# Substitutions in a minibinder against a tail assembly chaperone

The target was a tail assembly chaperone: MERTIALGAFSFVATPREDDLAVSIIFDGRELNATEFNPKREVPIAEMLADQSRQEDLFLAMHTLRETAFMVGIGAIALDEPVRDAFFEAAEKAVEQAVVEAESFQATKH

The starting minibinder: MSNSEIFEALKAALENPVLKKGYEEQYKYLEEQLKEAEKAGDKVKVKNVKKAAKIEKLFDKVIEKLKQ

Predicted starting complex, target first:
Amino acid sequence: MERTIALGAFSFVATPREDDLAVSIIFDGRELNATEFNPKREVPIAEMLADQSRQEDLFLAMHTLRETAFMVGIGAIALDEPVRDAFFEAAEKAVEQAVVEAESFQATKH
Amino acid sequence: MSNSEIFEALKAALENPVLKKGYEEQYKYLEEQLKEAEKAGDKVKVKNVKKAAKIEKLFDKVIEKLKQ
Repeated sequence: MERTIALGAFSFVATPREDDLAVSIIFDGRELNATEFNPKREVPIAEMLADQSRQEDLFLAMHTLRETAFMVGIGAIALDEPVRDAFFEAAEKAVEQAVVEAESFQATKH
Repeated sequence: MSNSEIFEALKAALENPVLKKGYEEQYKYLEEQLKEAEKAGDKVKVKNVKKAAKIEKLFDKVIEKLKQ
């Protein structure tokens, strides 16, 4: 019941658990980090995840990317310099893509 | 469950006051780390912290657009 969210050079894997939702960020073929959500809900998290829109996917992806970039920036997640440089370049491009997609959602909504 | 209900649940989780305070503290921490790295002449740390701070600013813009 995993959901894979693609954004730029990143993949985010959302995994439903008993009480929360884990979101892993994959870059350069490896998992760099994971975050957790515990949304208030009346149905199992797996059902919520299965019904998510692209807009909700972007919420999860953006939160997870933001936390990871912070951790890489302060050195809490250690990356070799070439990989770290590539990560930041890819992260900036992913955020720019998310801006474009978000603007598209607003135009379509109205 | 409709997309609207799922969307509101995710927005509420991301707008949790503890999480929002954590984000503000992270940005402040990045500013402190930048000042310390500049003082120490640590050019690599200055570069990394500046990139993280840029992403933090761009990210806020995206989240505000997604919440609309």

All structures and changes in binding described here were predicted, not measured.

## Step 1: Lys47→Phe

Lys47, in the binder's third helix, formed a salt bridge with the target's Asp85. With phenylalanine there, the design tied in silico with the start, which remained the running best. The ring only grazed the target's Arg84 and Asp85, suggesting that the bridge was dispensable.

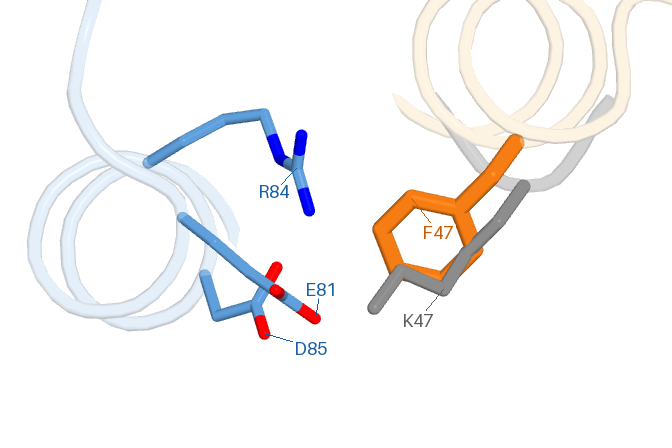
Lys47→Phe, with the old side chain in gray, the new one in orange, and target residues Glu81, Arg84 and Asp85 in blue. Each close-up shows one of several predicted models, with close polar atoms joined by dashes; a bond that most other predictions lack is treated as absent in the text.

## Step 2: Lys47→Asn

The same lysine, partner to the target's Asp85, became a short, neutral asparagine. Predicted binding was essentially unchanged. Asn47 made no lasting contact with the target, another sign that this position contributed little.

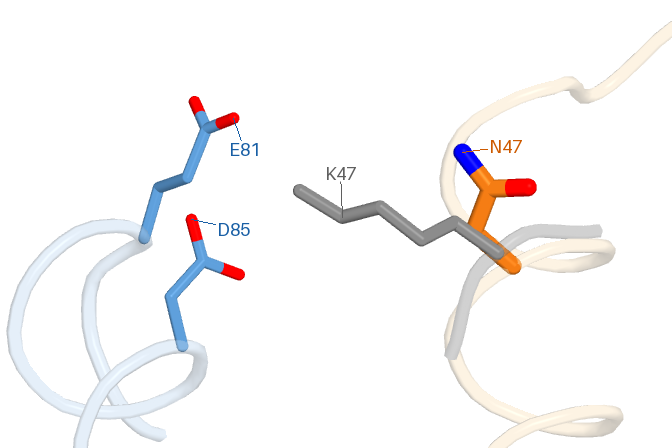
Lys47→Asn, with the target's Glu81 and Asp85.

## Step 3: Gln26→Phe

In the binder's second helix, Gln26 rested against the target's Phe70. A phenylalanine replacement underperformed the running best in silico. It touched the target's Glu67 and Phe70, but a ring that cannot donate hydrogen bonds may be a poor neighbor for a carboxylate.

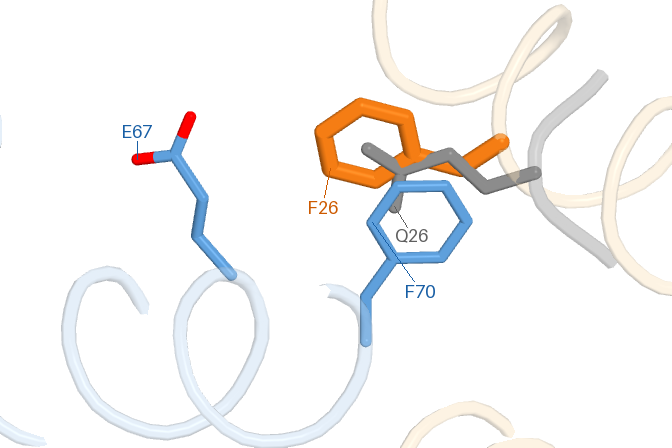
Gln26→Phe beside the target's Glu67 and Phe70.

## Step 4: Asn3→Gln and Glu8→Asp

Both substitutions lay in the binder's first helix, where Asn3 brushed the target's Asp51, Ser53 and Glu56, and Glu8 had no stable partner. Together they outperformed the start in silico and became the running best. Gln3 settled against the target's Ser53, while Asp8 stayed off the interface. Glutamine's longer reach may have helped, but neither substitution was tested alone.

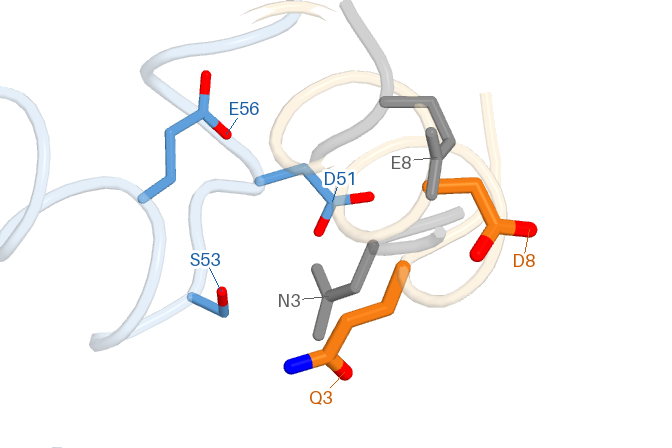
Asn3→Gln and Glu8→Asp, with the target's Asp51, Ser53 and Glu56.

## Step 5: Glu56→Trp

The binder's own Glu56, in the third helix, made a salt bridge with the target's Arg66. In silico, the tryptophan variant underperformed. It lay against the target's Arg66 and Phe70 and hydrogen-bonded to the arginine's backbone, but these contacts apparently could not replace the charge pairing.

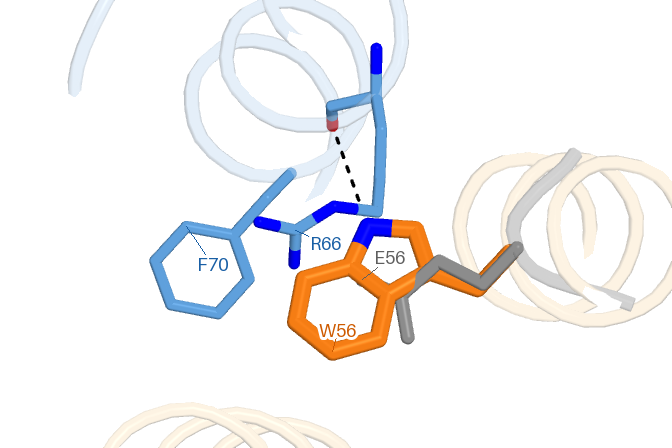
Glu56→Trp beside the target's Arg66 and Phe70.

## Step 6: Tyr27→Lys

Tyr27, in the binder's second helix, had no consistent contact with the target. The lysine version outperformed the running best in silico and was carried forward. Lys27 did not engage the target either, so the contacts leave this gain unexplained.

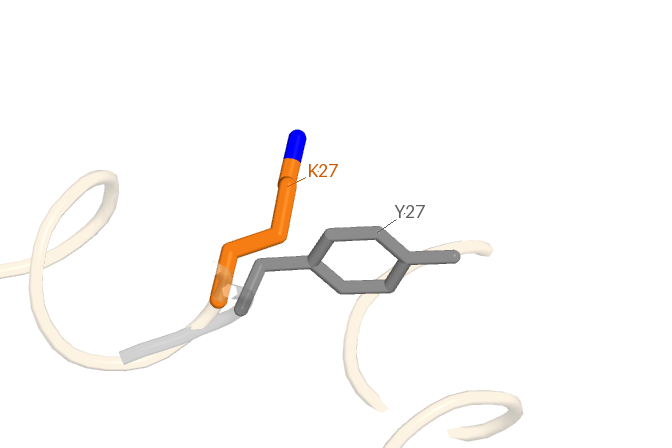
Tyr27→Lys, with no target residue near enough to draw.

## Step 7: Ile55→His and Val62→Ile

On the binder's third helix, Ile55 touched the target's Ala69, Ala91 and Glu92, while Val62 met the target's Met62, Ala98 and Val99. The pair underperformed in silico. The binder moved on the target, bringing His55 against target residues Leu65, Ala69 and Ala91, and Ile62 against Val95 and Val99. Polar histidine may suit that nonpolar patch poorly, though either substitution could be responsible.

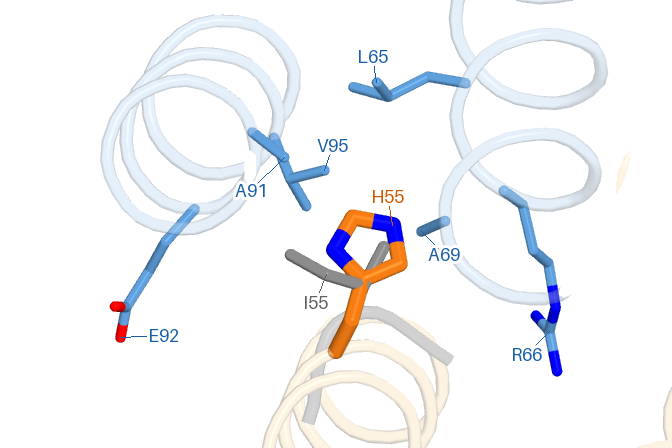
Ile55→His among target residues including Leu65, Ala69, Ala91 and Glu92.

## Step 8: Val62→Ala

Here the binder's Val62, nestled against the target's Met62, Ala98 and Val99, was changed alone. Alanine underperformed valine in silico. It reached only Met62, probably leaving a hydrophobic hollow underfilled.

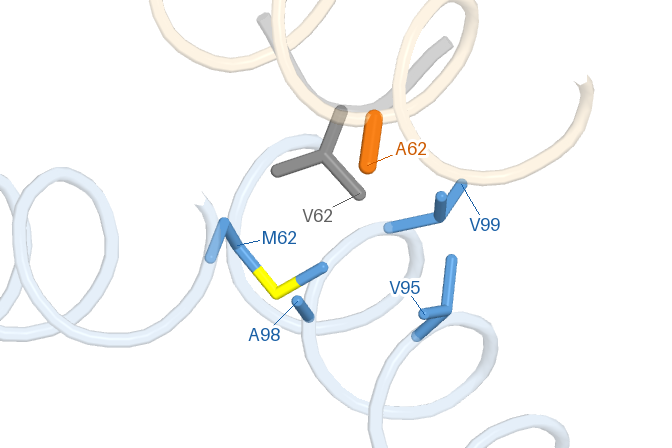
Val62→Ala, with the target's Met62, Val95, Ala98 and Val99.

## Step 9: Gln26→Gly and Tyr29→Leu

By now the binder's Gln26 hydrogen-bonded to the target's Arg66 and Glu67 besides touching Phe70. A turn along the helix, Tyr29 covered the target's Phe70 and Ile74. Replacing both gave a design that underperformed by a wide margin in silico. Gly26 and Leu29 hardly reached the target. Lost hydrogen bonds, lost aromatic packing and glycine's tendency to loosen helices may all have contributed.

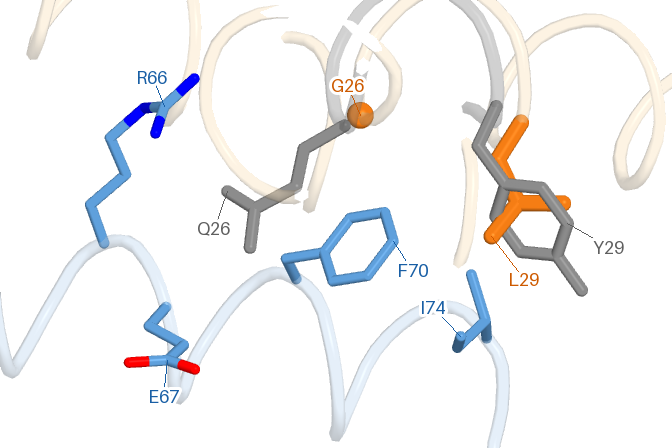
Gln26→Gly and Tyr29→Leu, with the target's Arg66, Glu67, Phe70 and Ile74.

## Step 10: Tyr23→Ala

Tyr23, also in the binder's second helix, leaned on the target's His63 and Arg66 and hydrogen-bonded to the histidine. With alanine in its place, the design underperformed in silico. Ala23 only skimmed Arg66, so the tyrosine's ring, hydroxyl or both were probably missed.

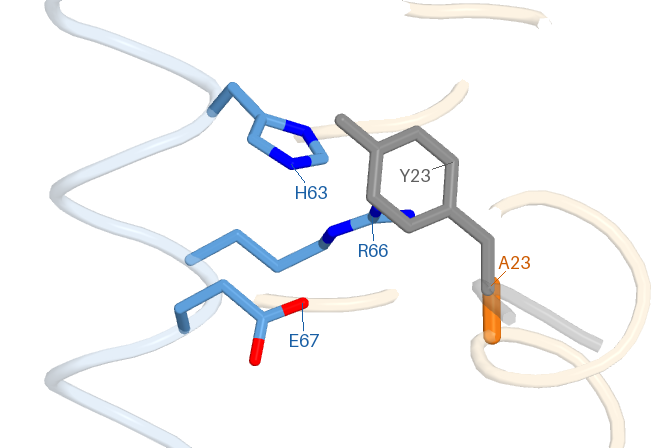
Tyr23→Ala near the target's His63, Arg66 and Glu67.

## Step 11: Val62→Trp

The binder's Val62 still sat against the target's Met62, Ala98 and Val99. Tryptophan outperformed it in silico and joined the running best. Trp62 kept those partners and also reached the target's Leu58 and Phe59. Read alongside the alanine result, this suggests a roomy hydrophobic pocket that valine had only partly filled.

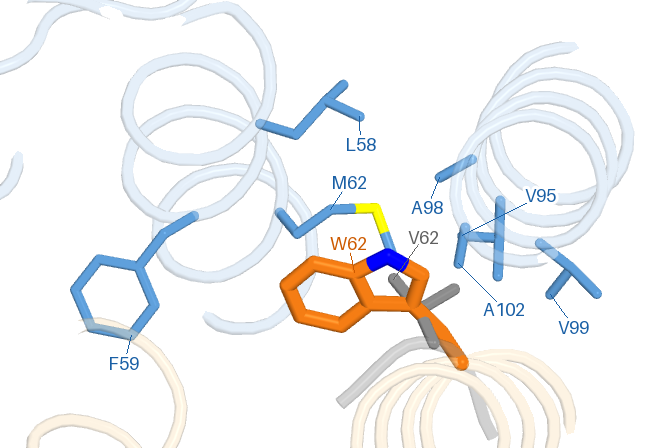
Val62→Trp among target residues including Leu58, Phe59, Met62, Ala98 and Val99.

## Step 12: Lys61→Arg

Next door on the binder, Lys61 lay against the target's Val99. Arginine performed about equally in silico and was not kept. It retained the positive charge but scarcely met Val99, implying that this contact mattered little.

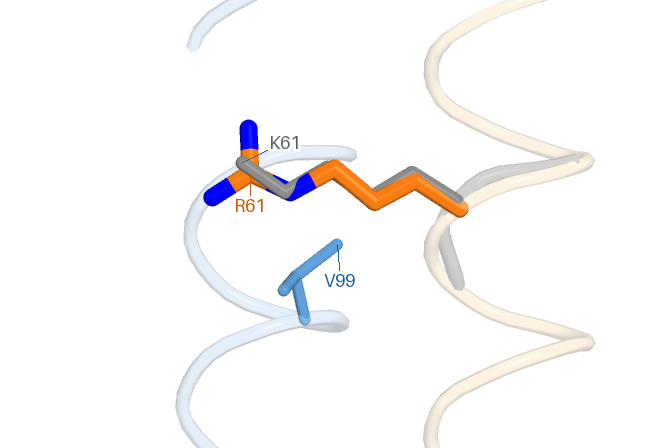
Lys61→Arg beside the target's Val99.

## Step 13: Tyr23→Lys and Ala52→Met

The binder's Tyr23 engaged the target's His63 and Arg66, while Ala52, in the third helix, lightly brushed the target's Ala69, Phe70, Gly73 and Phe88. This combination heavily underperformed the running best in silico. Met52 made fuller contact with the last three, but Lys23 put a positive charge near the target's Arg66, and the binder changed its seating. Charge repulsion is a plausible cause, although methionine's share cannot be separated.

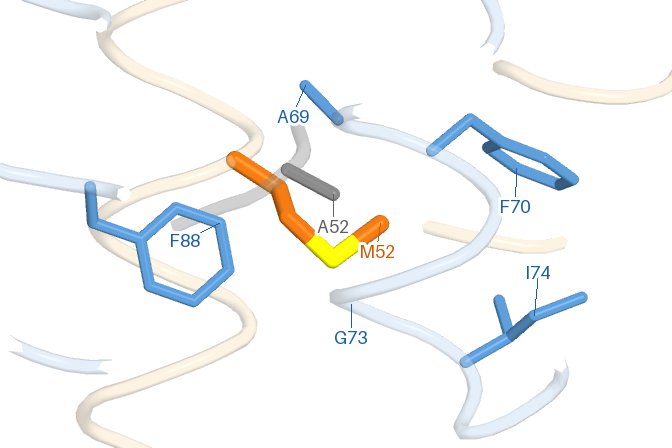
Ala52→Met, with target residues including Phe70, Gly73 and Phe88.

## Step 14: Leu19→Ile

Leu19, in the binder's second helix, touched the target's Phe59. Its isomer isoleucine underperformed in silico. Ile19 lost that contact, perhaps because branching closer to the backbone put its bulk out of the ring's reach.

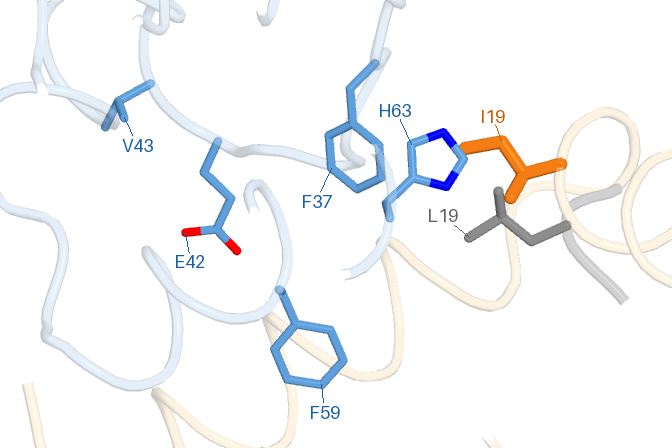
Leu19→Ile, with target residues including Phe37, Phe59 and His63.

## Step 15: Leu58→Lys

The binder's Leu58, in the third helix, contacted the target's Glu92 and Val95. Lysine came out level in silico, and the running best stood. Lys58 still touched Val95 and formed a salt bridge with the target's Glu96, possibly an even trade of hydrophobic character for charge pairing.

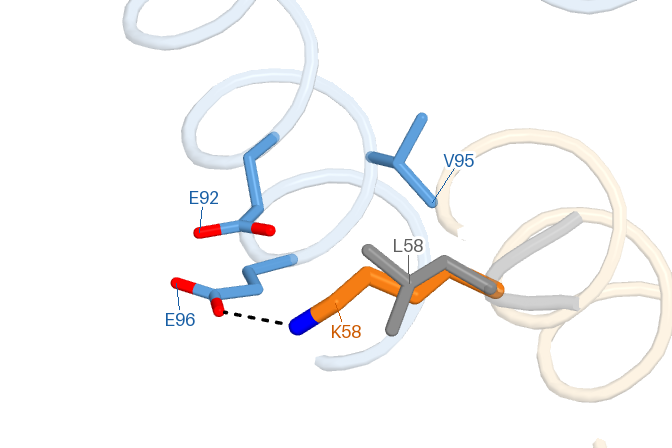
Leu58→Lys near the target's Glu92, Val95 and Glu96.

## Step 16: Leu19→Ala and Leu30→Met

Within the binder's second helix, Leu19 met the target's Phe59 and Leu30 met the target's Phe70. In silico, the double substitution underperformed. Met30 preserved its contact, but Ala19 fell short of the target, and the binder's Tyr23 lost its hold on the target's His63. This fits a need for leucine at position 19, without clearing methionine.

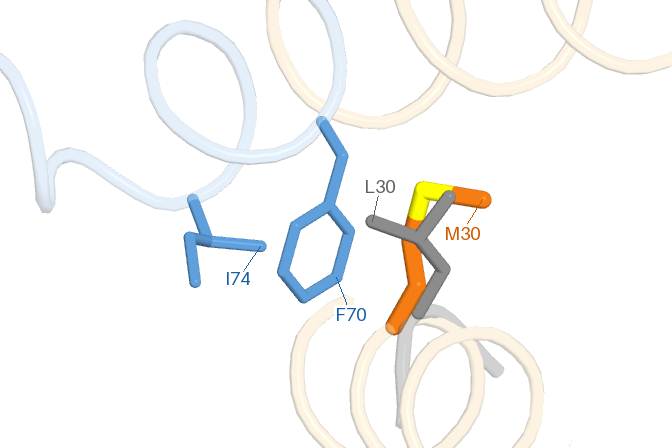
Leu30→Met beside the target's Phe70.

## Step 17: Lys47→Ile

The binder's Lys47, still paired with the target's Asp85, became isoleucine. The variant roughly matched the running best in silico and was not adopted. Ile47 stayed clear of the target, while the binder's Lys51 took over the bridge to Asp85, which may have offset any loss.

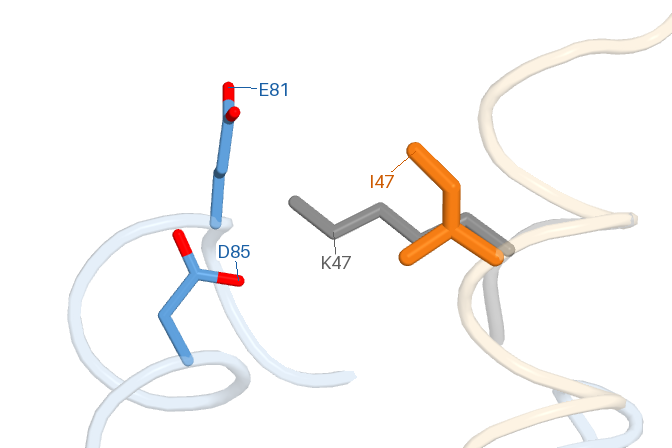
Lys47→Ile, with the target's Glu81 and Asp85.

## The final design

The overall best combined Asn3→Gln, Glu8→Asp, Tyr27→Lys and Val62→Trp. It far outperformed the start in silico, and its interface was predicted with confidence.

Its sequence: MSQSEIFDALKAALENPVLKKGYEEQKKYLEEQLKEAEKAGDKVKVKNVKKAAKIEKLFDKWIEKLKQ

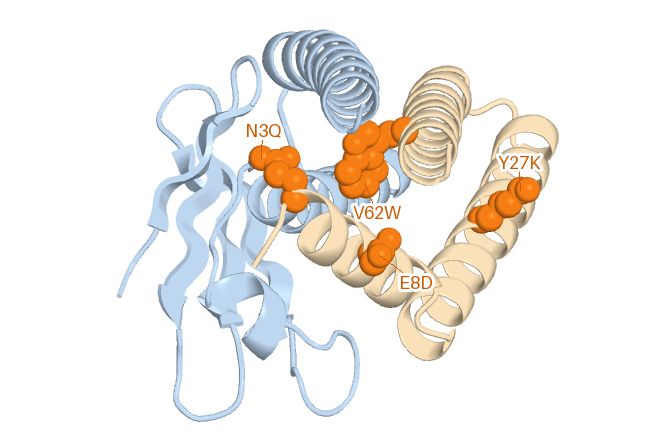
The final complex, with the target in pale blue, the binder in pale orange and the substituted side chains as orange spheres.

## What this target wants from a binder

The predictions favor a large hydrophobic side chain at binder position 62, where tryptophan spanned the target's Leu58, Phe59, Met62, Ala98 and Val99. They also favor leucine at position 19, against the target's Phe59.

Around the target's His63, Arg66 and Glu67, they favor matched polar chemistry from the binder: tyrosine at 23, glutamine at 26 and a negative charge at 56. Paired substitutions hint, less firmly, at keeping an aromatic residue at 29 and a nonpolar one at 55. Lys27 and the Gln3 and Asp8 pair were also preferred in the binder, for unclear reasons.

Binder positions 47, 58 and 61 tolerated the substitutions tried. The predictions argue against shrinking positions 23 or 62, replacing the polar residues at 26 or 56 with aromatic rings and, probably, placing a positive charge beside the target's Arg66.